Mutations in a minibinder designed against a Rhizobium ArsR/SmtB family transcription factor

Target sequence: MKLQDNPQHLALAADLVRCLANPYRLRIVEKIWRKEASVGELSSSLSLSQSALSQHLAILRASNIVSTRRHMQTIYYTLSSPAAVEVLEALQDIFSEERAAERTDF

Starting binder sequence (89 residues): EEEEEEEEEEEEEEGIEEDEAFELMREMWREVREEAEDDEQYEELAELAEDLFQLFYTIAREHGLSRKQARKAARTFRRIFYKLVRRLR

Here is the predicted structure of the unmutated complex.
Amino acid sequence: MKLQDNPQHLALAADLVRCLANPYRLRIVEKIWRKEASVGELSSSLSLSQSALSQHLAILRASNIVSTRRHMQTIYYTLSSPAAVEVLEALQDIFSEERAAERTDF
Amino acid sequence: EEEEEEEEEEEEEEGIEEDEAFELMREMWREVREEAEDDEQYEELAELAEDLFQLFYTIAREHGLSRKQARKAARTFRRIFYKLVRRLR
Repeated sequence: MKLQDNPQHLALAADLVRCLANPYRLRIVEKIWRKEASVGELSSSLSLSQSALSQHLAILRASNIVSTRRHMQTIYYTLSSPAAVEVLEALQDIFSEERAAERTDF
Repeated sequence: EEEEEEEEEEEEEEGIEEDEAFELMREMWREVREEAEDDEQYEELAELAEDLFQLFYTIAREHGLSRKQARKAARTFRRIFYKLVRRLR
């Protein structure tokens, strides 16, 4: 199977981008990019109600962007989409430029 | 080590809203019109382009990007779009 010829690949890419084009979902994904986070940690970090957070997490799960891991009674979310990681890594240039601008102004 | 003040013109206040967002959108719509093989693919590419624009806008607002940073972000999103479109070939 060739990924280049798979129309489902484009739809999956659009779905990924659509999911990330929400400020709360973007912050969730950024929070769990390199380290898993519990629902409690996400709720506190984002100042979101339980209901709003649950809705965003459900959308991310349905799009296969995140996975869950259970330890005892706590559910942890991790980033499981290689495409989402690629998007975040591509954006690191933006953050690197931000740090460089802070250190040296023209 | 001497600064070249005339090296680059100072950024106008209109960086992201007028130049960079417009260029990103224009490039992605050009790609949609040129790369789509049929109506179904055209619709999917258009959705991708619109969603990438929304993601760019969300990131620019959430991180408070300067005009210089927003230009870099716009180039990055255009690169992502081309990458995804090329995979359909």

The site was a largely helical, nonpolar surface of the target, running from L10, A13, A14 and V17 through L20, A21, P23 and L26 to A90, L91, I94 and F95, with charged residues such as R18 and E30 alongside. The binder met it with helices 3 and 4. All structures and effects described here came from a structure prediction model and may not reflect real binding. Each variant was made from the running best, initially the starting design, and compared with it.

The first variant carried L52R in binder helix 3, where leucine had packed against target V17. In a word, the predicted effect was unfavorable. The model could not place the variant with confidence; a charged side chain was probably a poor partner for valine.

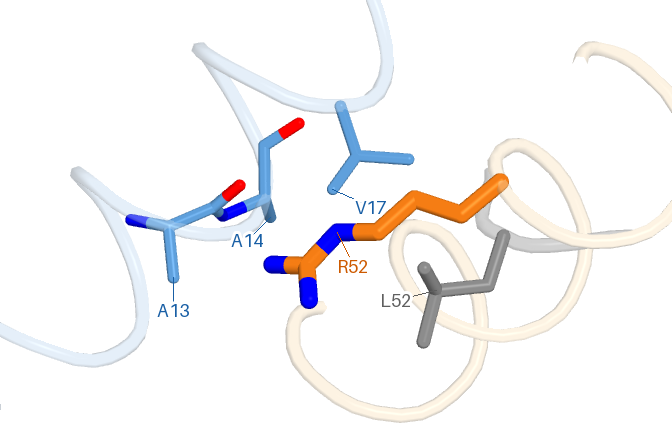
L52R overlaid on the starting pose near target A13, A14 and V17, with the old side chain gray, the new one orange and target residues blue. Each close-up shows one of several predicted models, with close polar atoms joined by dashes; a bond that most other predictions lack is treated as absent in the text.

R87N changed a helix 4 arginine that only grazed target L3, Q4, D5 and H9. For binding, the mutation was predicted to be roughly neutral, and it was not kept. The arginine may have contributed little at this stage, although the variant's pose was uncertain.

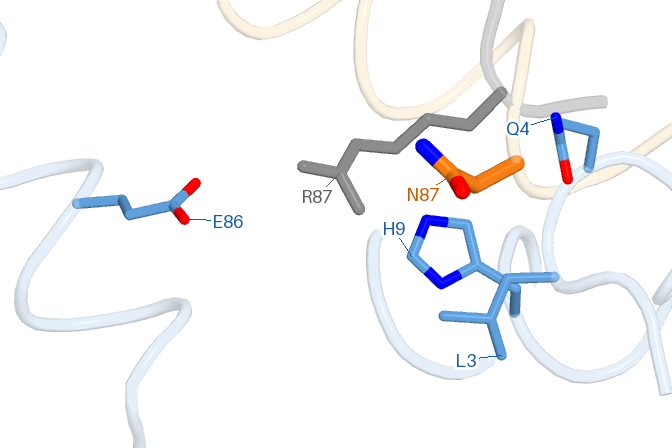
R87N overlaid on the starting pose, with target L3, Q4, H9 and E86.

L65F/R89Y altered two binder loop residues: L65 had no stable target contact, and R89 just brushed target D5. The binder bearing both was expected to hold the target less well than the running best. No reliable pose emerged, and the sparse original contacts did not explain the loss.

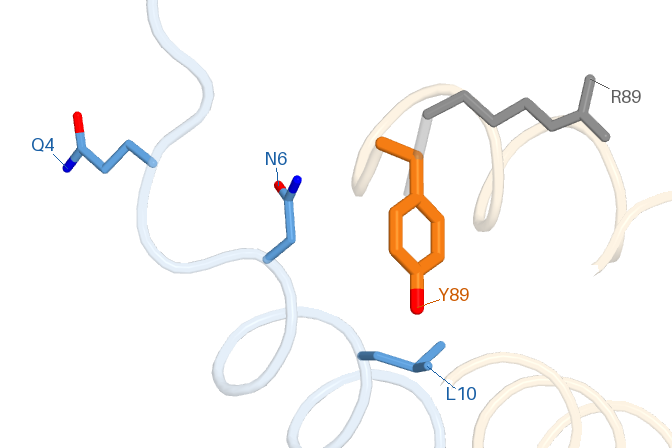
R89Y with target Q4, N6 and L10.

L55A shortened a helix 3 leucine that lay against target V17, L20 and A21. The mutation was predicted to weaken binding. The complex could not be modelled confidently, but alanine would presumably leave much of this hydrophobic patch uncovered.

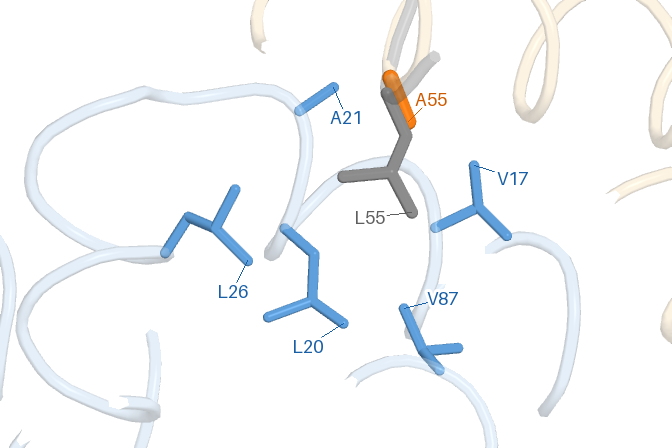
L55A with target V17, L20, A21, L26 and V87.

L52Y/L84V replaced binder leucines that touched target V17 from helix 3 and target A13 from helix 4, respectively. The computed verdict on the pair was negative, and the pose was unresolved. Tyrosine may have been too bulky or valine too short; their effects could not be separated.

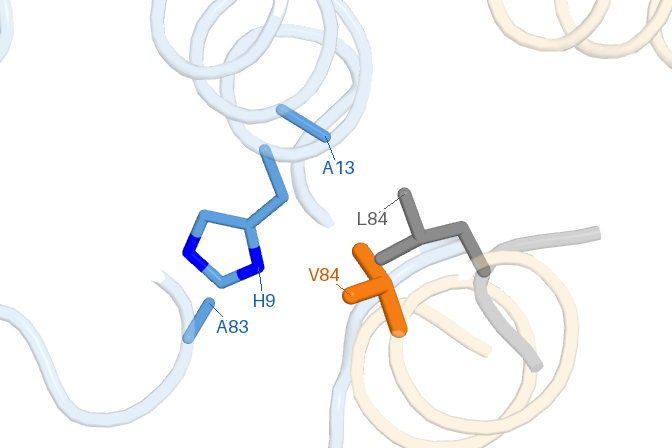
L84V with target H9, A13 and A83.

L48Q exchanged a helix 3 leucine nestled among target L10, A13 and A14. As far as modelled binding went, the change was detrimental. There was no trustworthy pose, but these nonpolar side chains would offer an amide no hydrogen bonds to replace those lost with water.

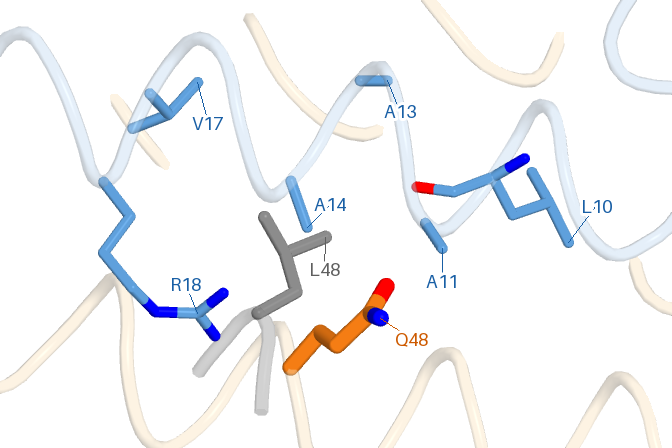
L48Q with target L10, A11, A13, A14, V17 and R18.

E47M/F77R changed a helix 3 glutamate that formed a salt bridge with target R18 and a helix 4 phenylalanine that rested on target L91. This binder was predicted to grip the target less well than the running best, and its placement was uncertain. Losing the ion pair, putting a charge beside a leucine, or both could have been responsible.

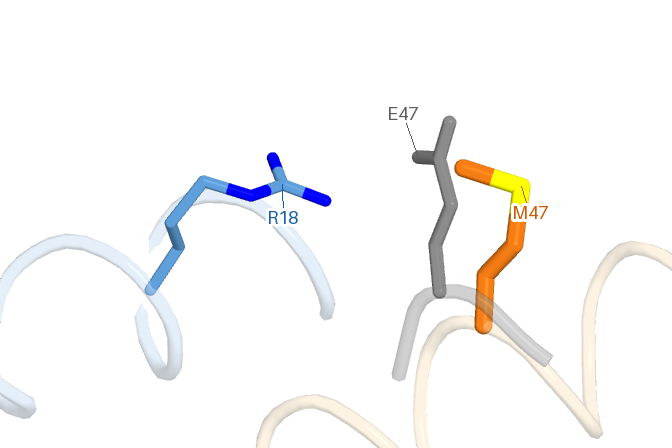
E47M with target R18.

E44L replaced a helix 3 glutamate that leaned on target L10. Introducing it was expected to make little difference to binding, and the starting design remained the running best. Extra hydrophobicity brought no evident benefit here, though the model gave no dependable pose to show why.

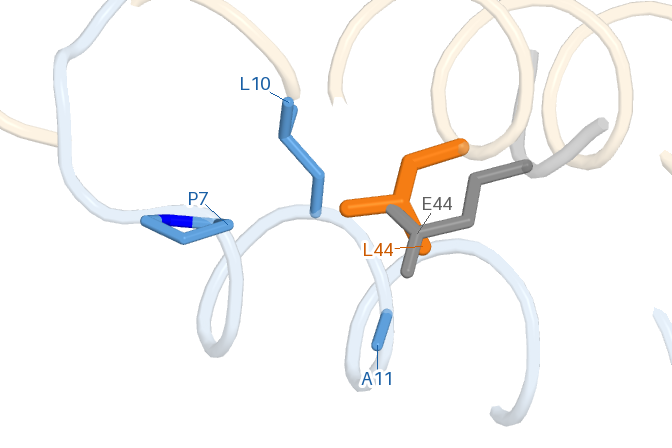
E44L with target P7, L10 and A11.

T58L changed a helix 3 threonine in contact with target A21, N22 and P23. The prediction, in short, was an improvement, and the variant became the running best. Leucine kept the same partners and probably suited the alanine and proline better than a hydroxyl-bearing side chain did. Elsewhere, binder I80 gained target V87 and L91, and binder R87 formed a salt bridge with target E86, while binder E62 and Q69 lost target P23 and E98, respectively.

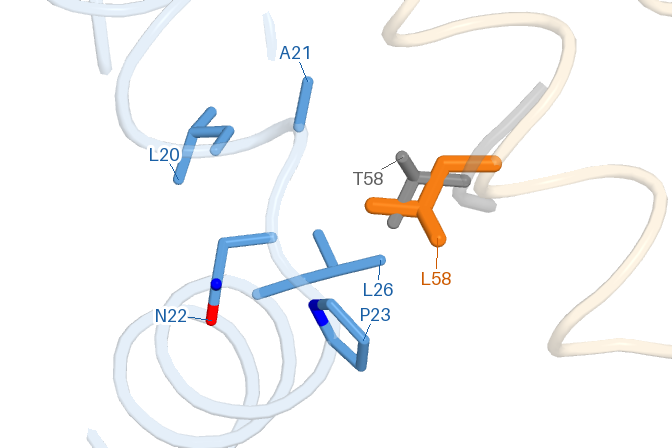
T58L with target L20, A21, N22, P23 and L26.

R78V replaced a helix 4 arginine with no persistent target contact. In terms of predicted binding, it was strongly detrimental, and no credible pose remained. The contacts did not account for this. Valine favors helices less than arginine does, so the binder's own fold may have suffered.

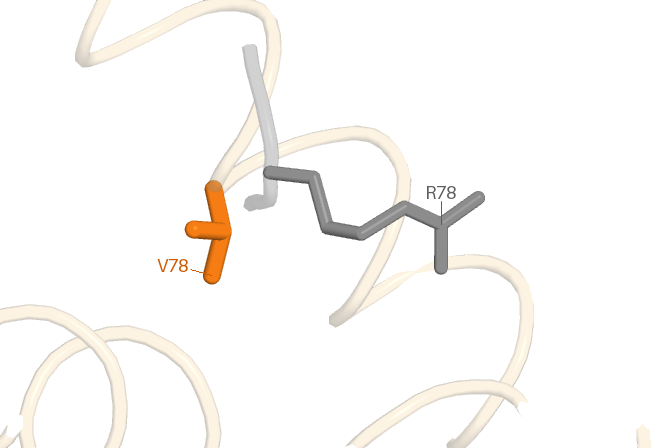
R78V, with no target residue near enough to be drawn.

E9Q/L55F combined a change in binder helix 1, where E9 made no stable target contact, with one at the leucine covering target V17, L20 and A21. The binder bearing them was expected to bind better than the running best, and both were carried forward. Binder Q9 stayed clear of the target, whereas F55 kept the leucine's partners and also reached target L26, V87 and L91. A ring bridging these hydrophobic patches was the likelier cause, although it was not tested alone. Binder Q69 regained target E98, while binder L65 and I80 lost target I94 and L91, respectively.

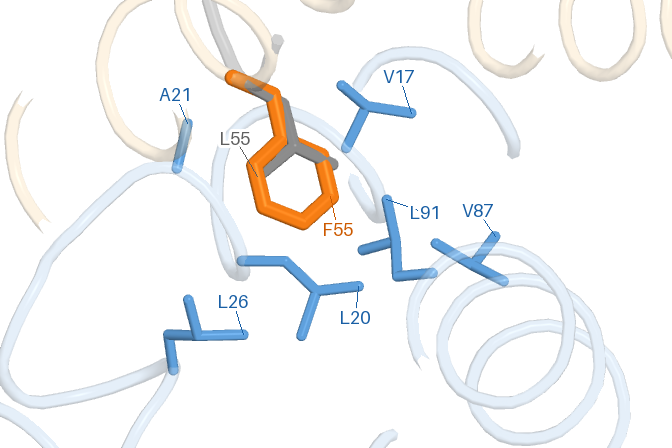
L55F with target V17, L20, A21, L26, V87 and L91.

F55L/L88A reverted that bridging phenylalanine and shortened a helix 4 leucine that touched target H9 and L10. Together they were predicted to loosen binding. Binder A88 retained both partners, but L55 no longer reached target L26, V87 or L91, which pointed to the missing ring as the cause. Binder L58 and I59 picked up target L26, and binder H63 hydrogen-bonded to target E30, apparently without compensating.

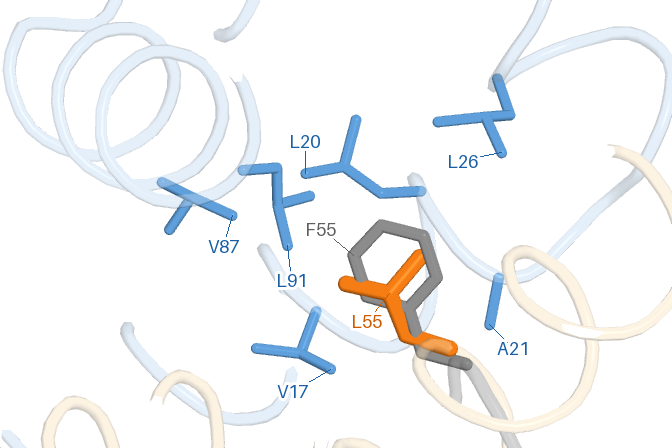
F55L with target V17, L20, A21, L26, V87 and L91.

Q41E/D51N/L88A again shortened the leucine beside target H9 and L10 and changed two residues in binder helix 3. Q41 had no lasting target contact, while D51 lay against target V17 and R18 and formed a salt bridge with the latter. The computed effect was, in a word, favorable, and all three entered the running best. Binder E41 now touched target L10, and A88 kept its partners. N51 still packed on target V17 and R18 but traded the salt bridge for a hydrogen bond to the backbone of target A14. A neutral amide may tolerate partial burial better than a carboxylate, but no single mutation could be credited.

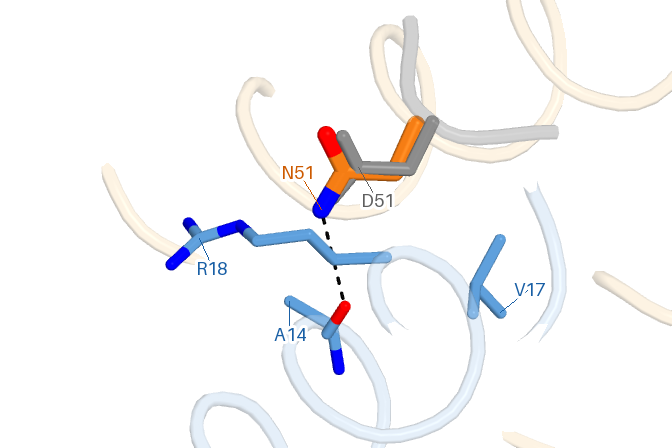
D51N with target A14, V17 and R18.

N51P replaced the new asparagine, with its bond to the target A14 backbone and its packing on target V17 and R18. For modelled binding, this was highly damaging, and the pose became unreliable. Proline cannot donate that hydrogen bond and probably also distorted binder helix 3.

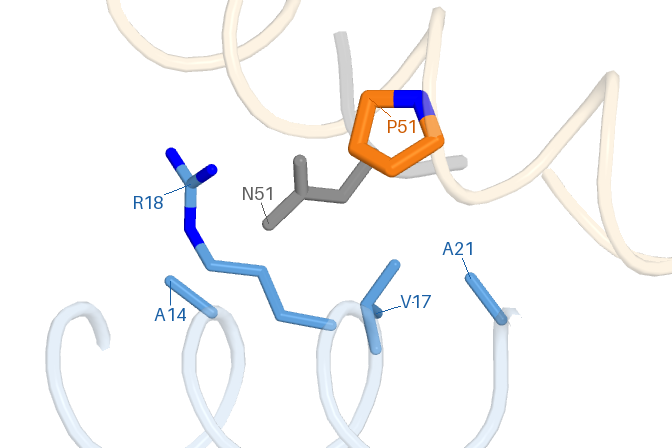
N51P with target A14, V17, R18 and A21.

L58V/L84F/R89Q changed binder L58, which sat on target A21, N22 and P23; L84, now only skimming target A13, L16, V17 and A83; and R89, a loop residue without a stable contact. This binder was predicted to hold about as well as the running best and was not adopted. V58 kept the same partners, F84 packed on target A13 and V87, and Q89 remained free. Binder E62 met target P23, and binder H63 bonded to target E30. The mutations may have been individually minor or may have offset one another.

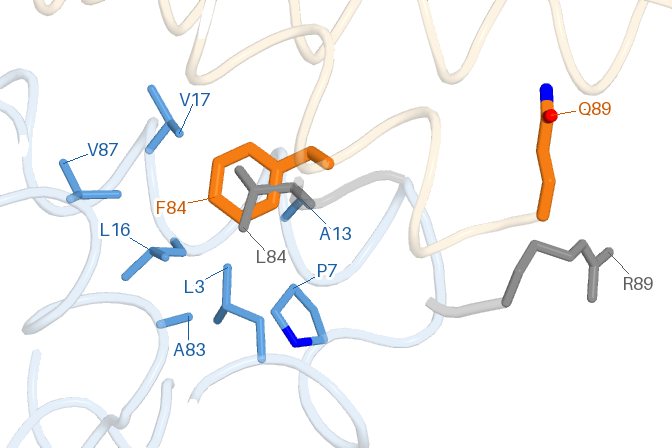
L84F and R89Q with target L3, P7, A13, L16, V17, A83 and V87.

E44A/L48F/F55M altered binder helix 3, where E44 touched target L10, L48 touched target A13 and A14, and F55 spanned target V17, L20, A21, L26 and L91. The set was expected to make binding much weaker. No convincing pose was obtained. Crowding at position 48 and loss of the ring at 55 were plausible causes, but neither was isolated.

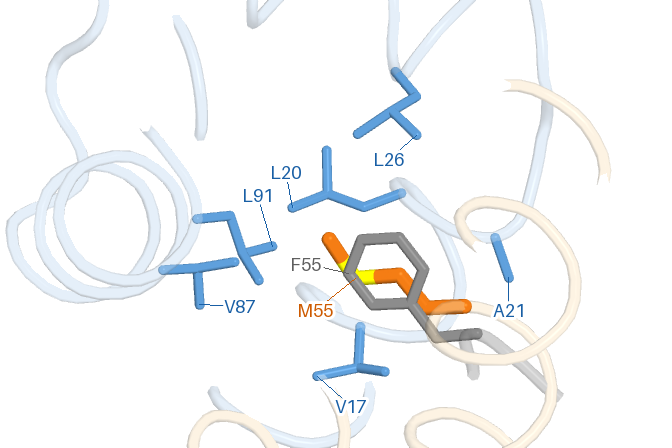
F55M with target V17, L20, A21, L26, V87 and L91.

L58V was then made alone, at the leucine lying on target A21, N22 and P23. Put briefly, the prediction was better, and the variant became the running best. Valine kept target A21 and P23 but left N22. Binder I59 gained target L26, binder E62 gained target P23, and binder H63 hydrogen-bonded to target E30. Valine is about the size of the original threonine without its hydroxyl, so a compact nonpolar group probably let this end of the helix settle. The result also suggested that L84F/R89Q had cancelled this benefit earlier.

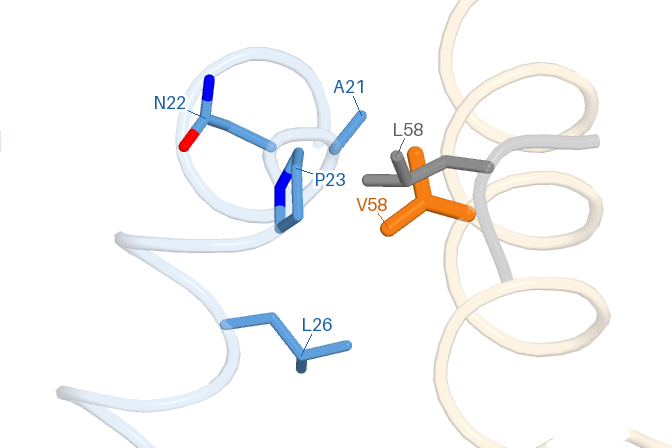
L58V with target A21, N22, P23 and L26.

R87L replaced the helix 4 arginine, which by now packed on target A83 and formed a salt bridge with target E86. Where predicted binding was concerned, it was detrimental. Leucine made only glancing contact with target K2 and H9. Binder K83 took up a salt bridge with target E86 and binder Q69 touched target E98, but binder I80 lost target L91. The arginine probably mattered more now than when R87N was tried, before it had these partners.

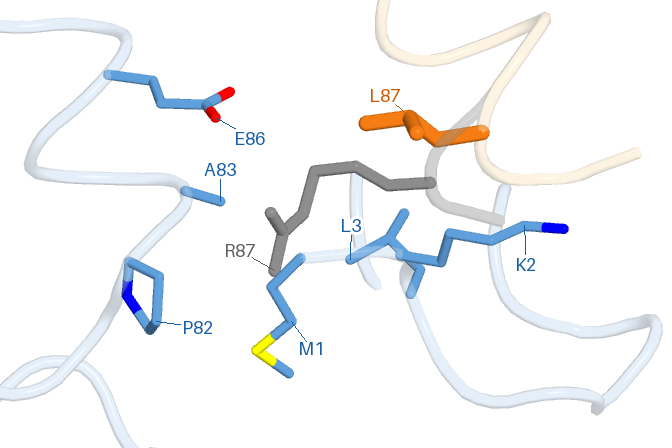
R87L with target M1, K2, L3, P82, A83 and E86.

K72H/R87H changed two helix 4 residues that formed salt bridges, K72 with target D93 and R87 with target E86; R87 also touched target A83. The binder bearing both was predicted to bind less well than the running best. H72 merely brushed target D93, and H87 scarcely reached target H9. Histidine, shorter and mostly uncharged, sustained neither ion pair, which probably explained the loss, though each mutation's share was unknown.

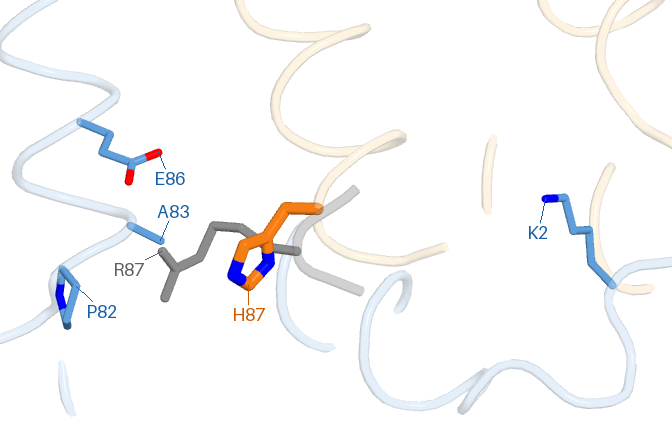
R87H with target K2, P82, A83 and E86.

The best design overall was the one obtained with L58V alone, which differed from the start by E9Q/Q41E/D51N/L55F/T58V/L88A. It was predicted to bind far better than the starting design, with a confidently modelled interface.

Final binder sequence: EEEEEEEEQEEEEEGIEEDEAFELMREMWREVREEAEDDEEYEELAELAENLFQFFYVIAREHGLSRKQARKAARTFRRIFYKLVRRAR

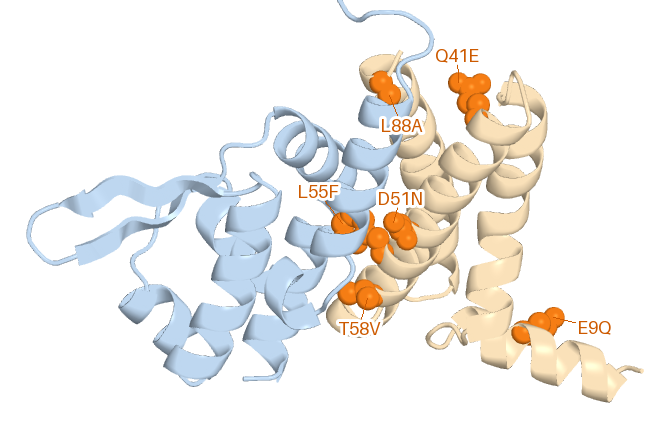
The final complex, with the target pale blue, the binder pale orange and side chains that differ from the start shown as orange spheres.

Overall, the predictions favored a hydrophobic face on binder helix 3: leucines at 48 and 52 over target A13, A14 and V17, phenylalanine at 55 reaching from target V17 to L26, V87 and L91, and a compact valine at 58 against target A21 and P23. Binder I59, A73, T76, F77 and I80 extended the packing across target L26 and the helix bearing A90, L91, I94 and F95, although none was varied alone. Around this core, the favored design had binder N51 bonded to the target A14 backbone, H63 bonded to target E30, and long, positively charged K72 and R87 paired with target D93 and E86. Alanine sufficed at binder position 88.

The predictions argued against polar or charged side chains at binder positions 48 and 52, smaller side chains at 55, proline at 51, and replacing R87 once it had paired with target E86. They also disfavored valine at 78, a warning that a binder residue with no stable target contact is not necessarily free to change.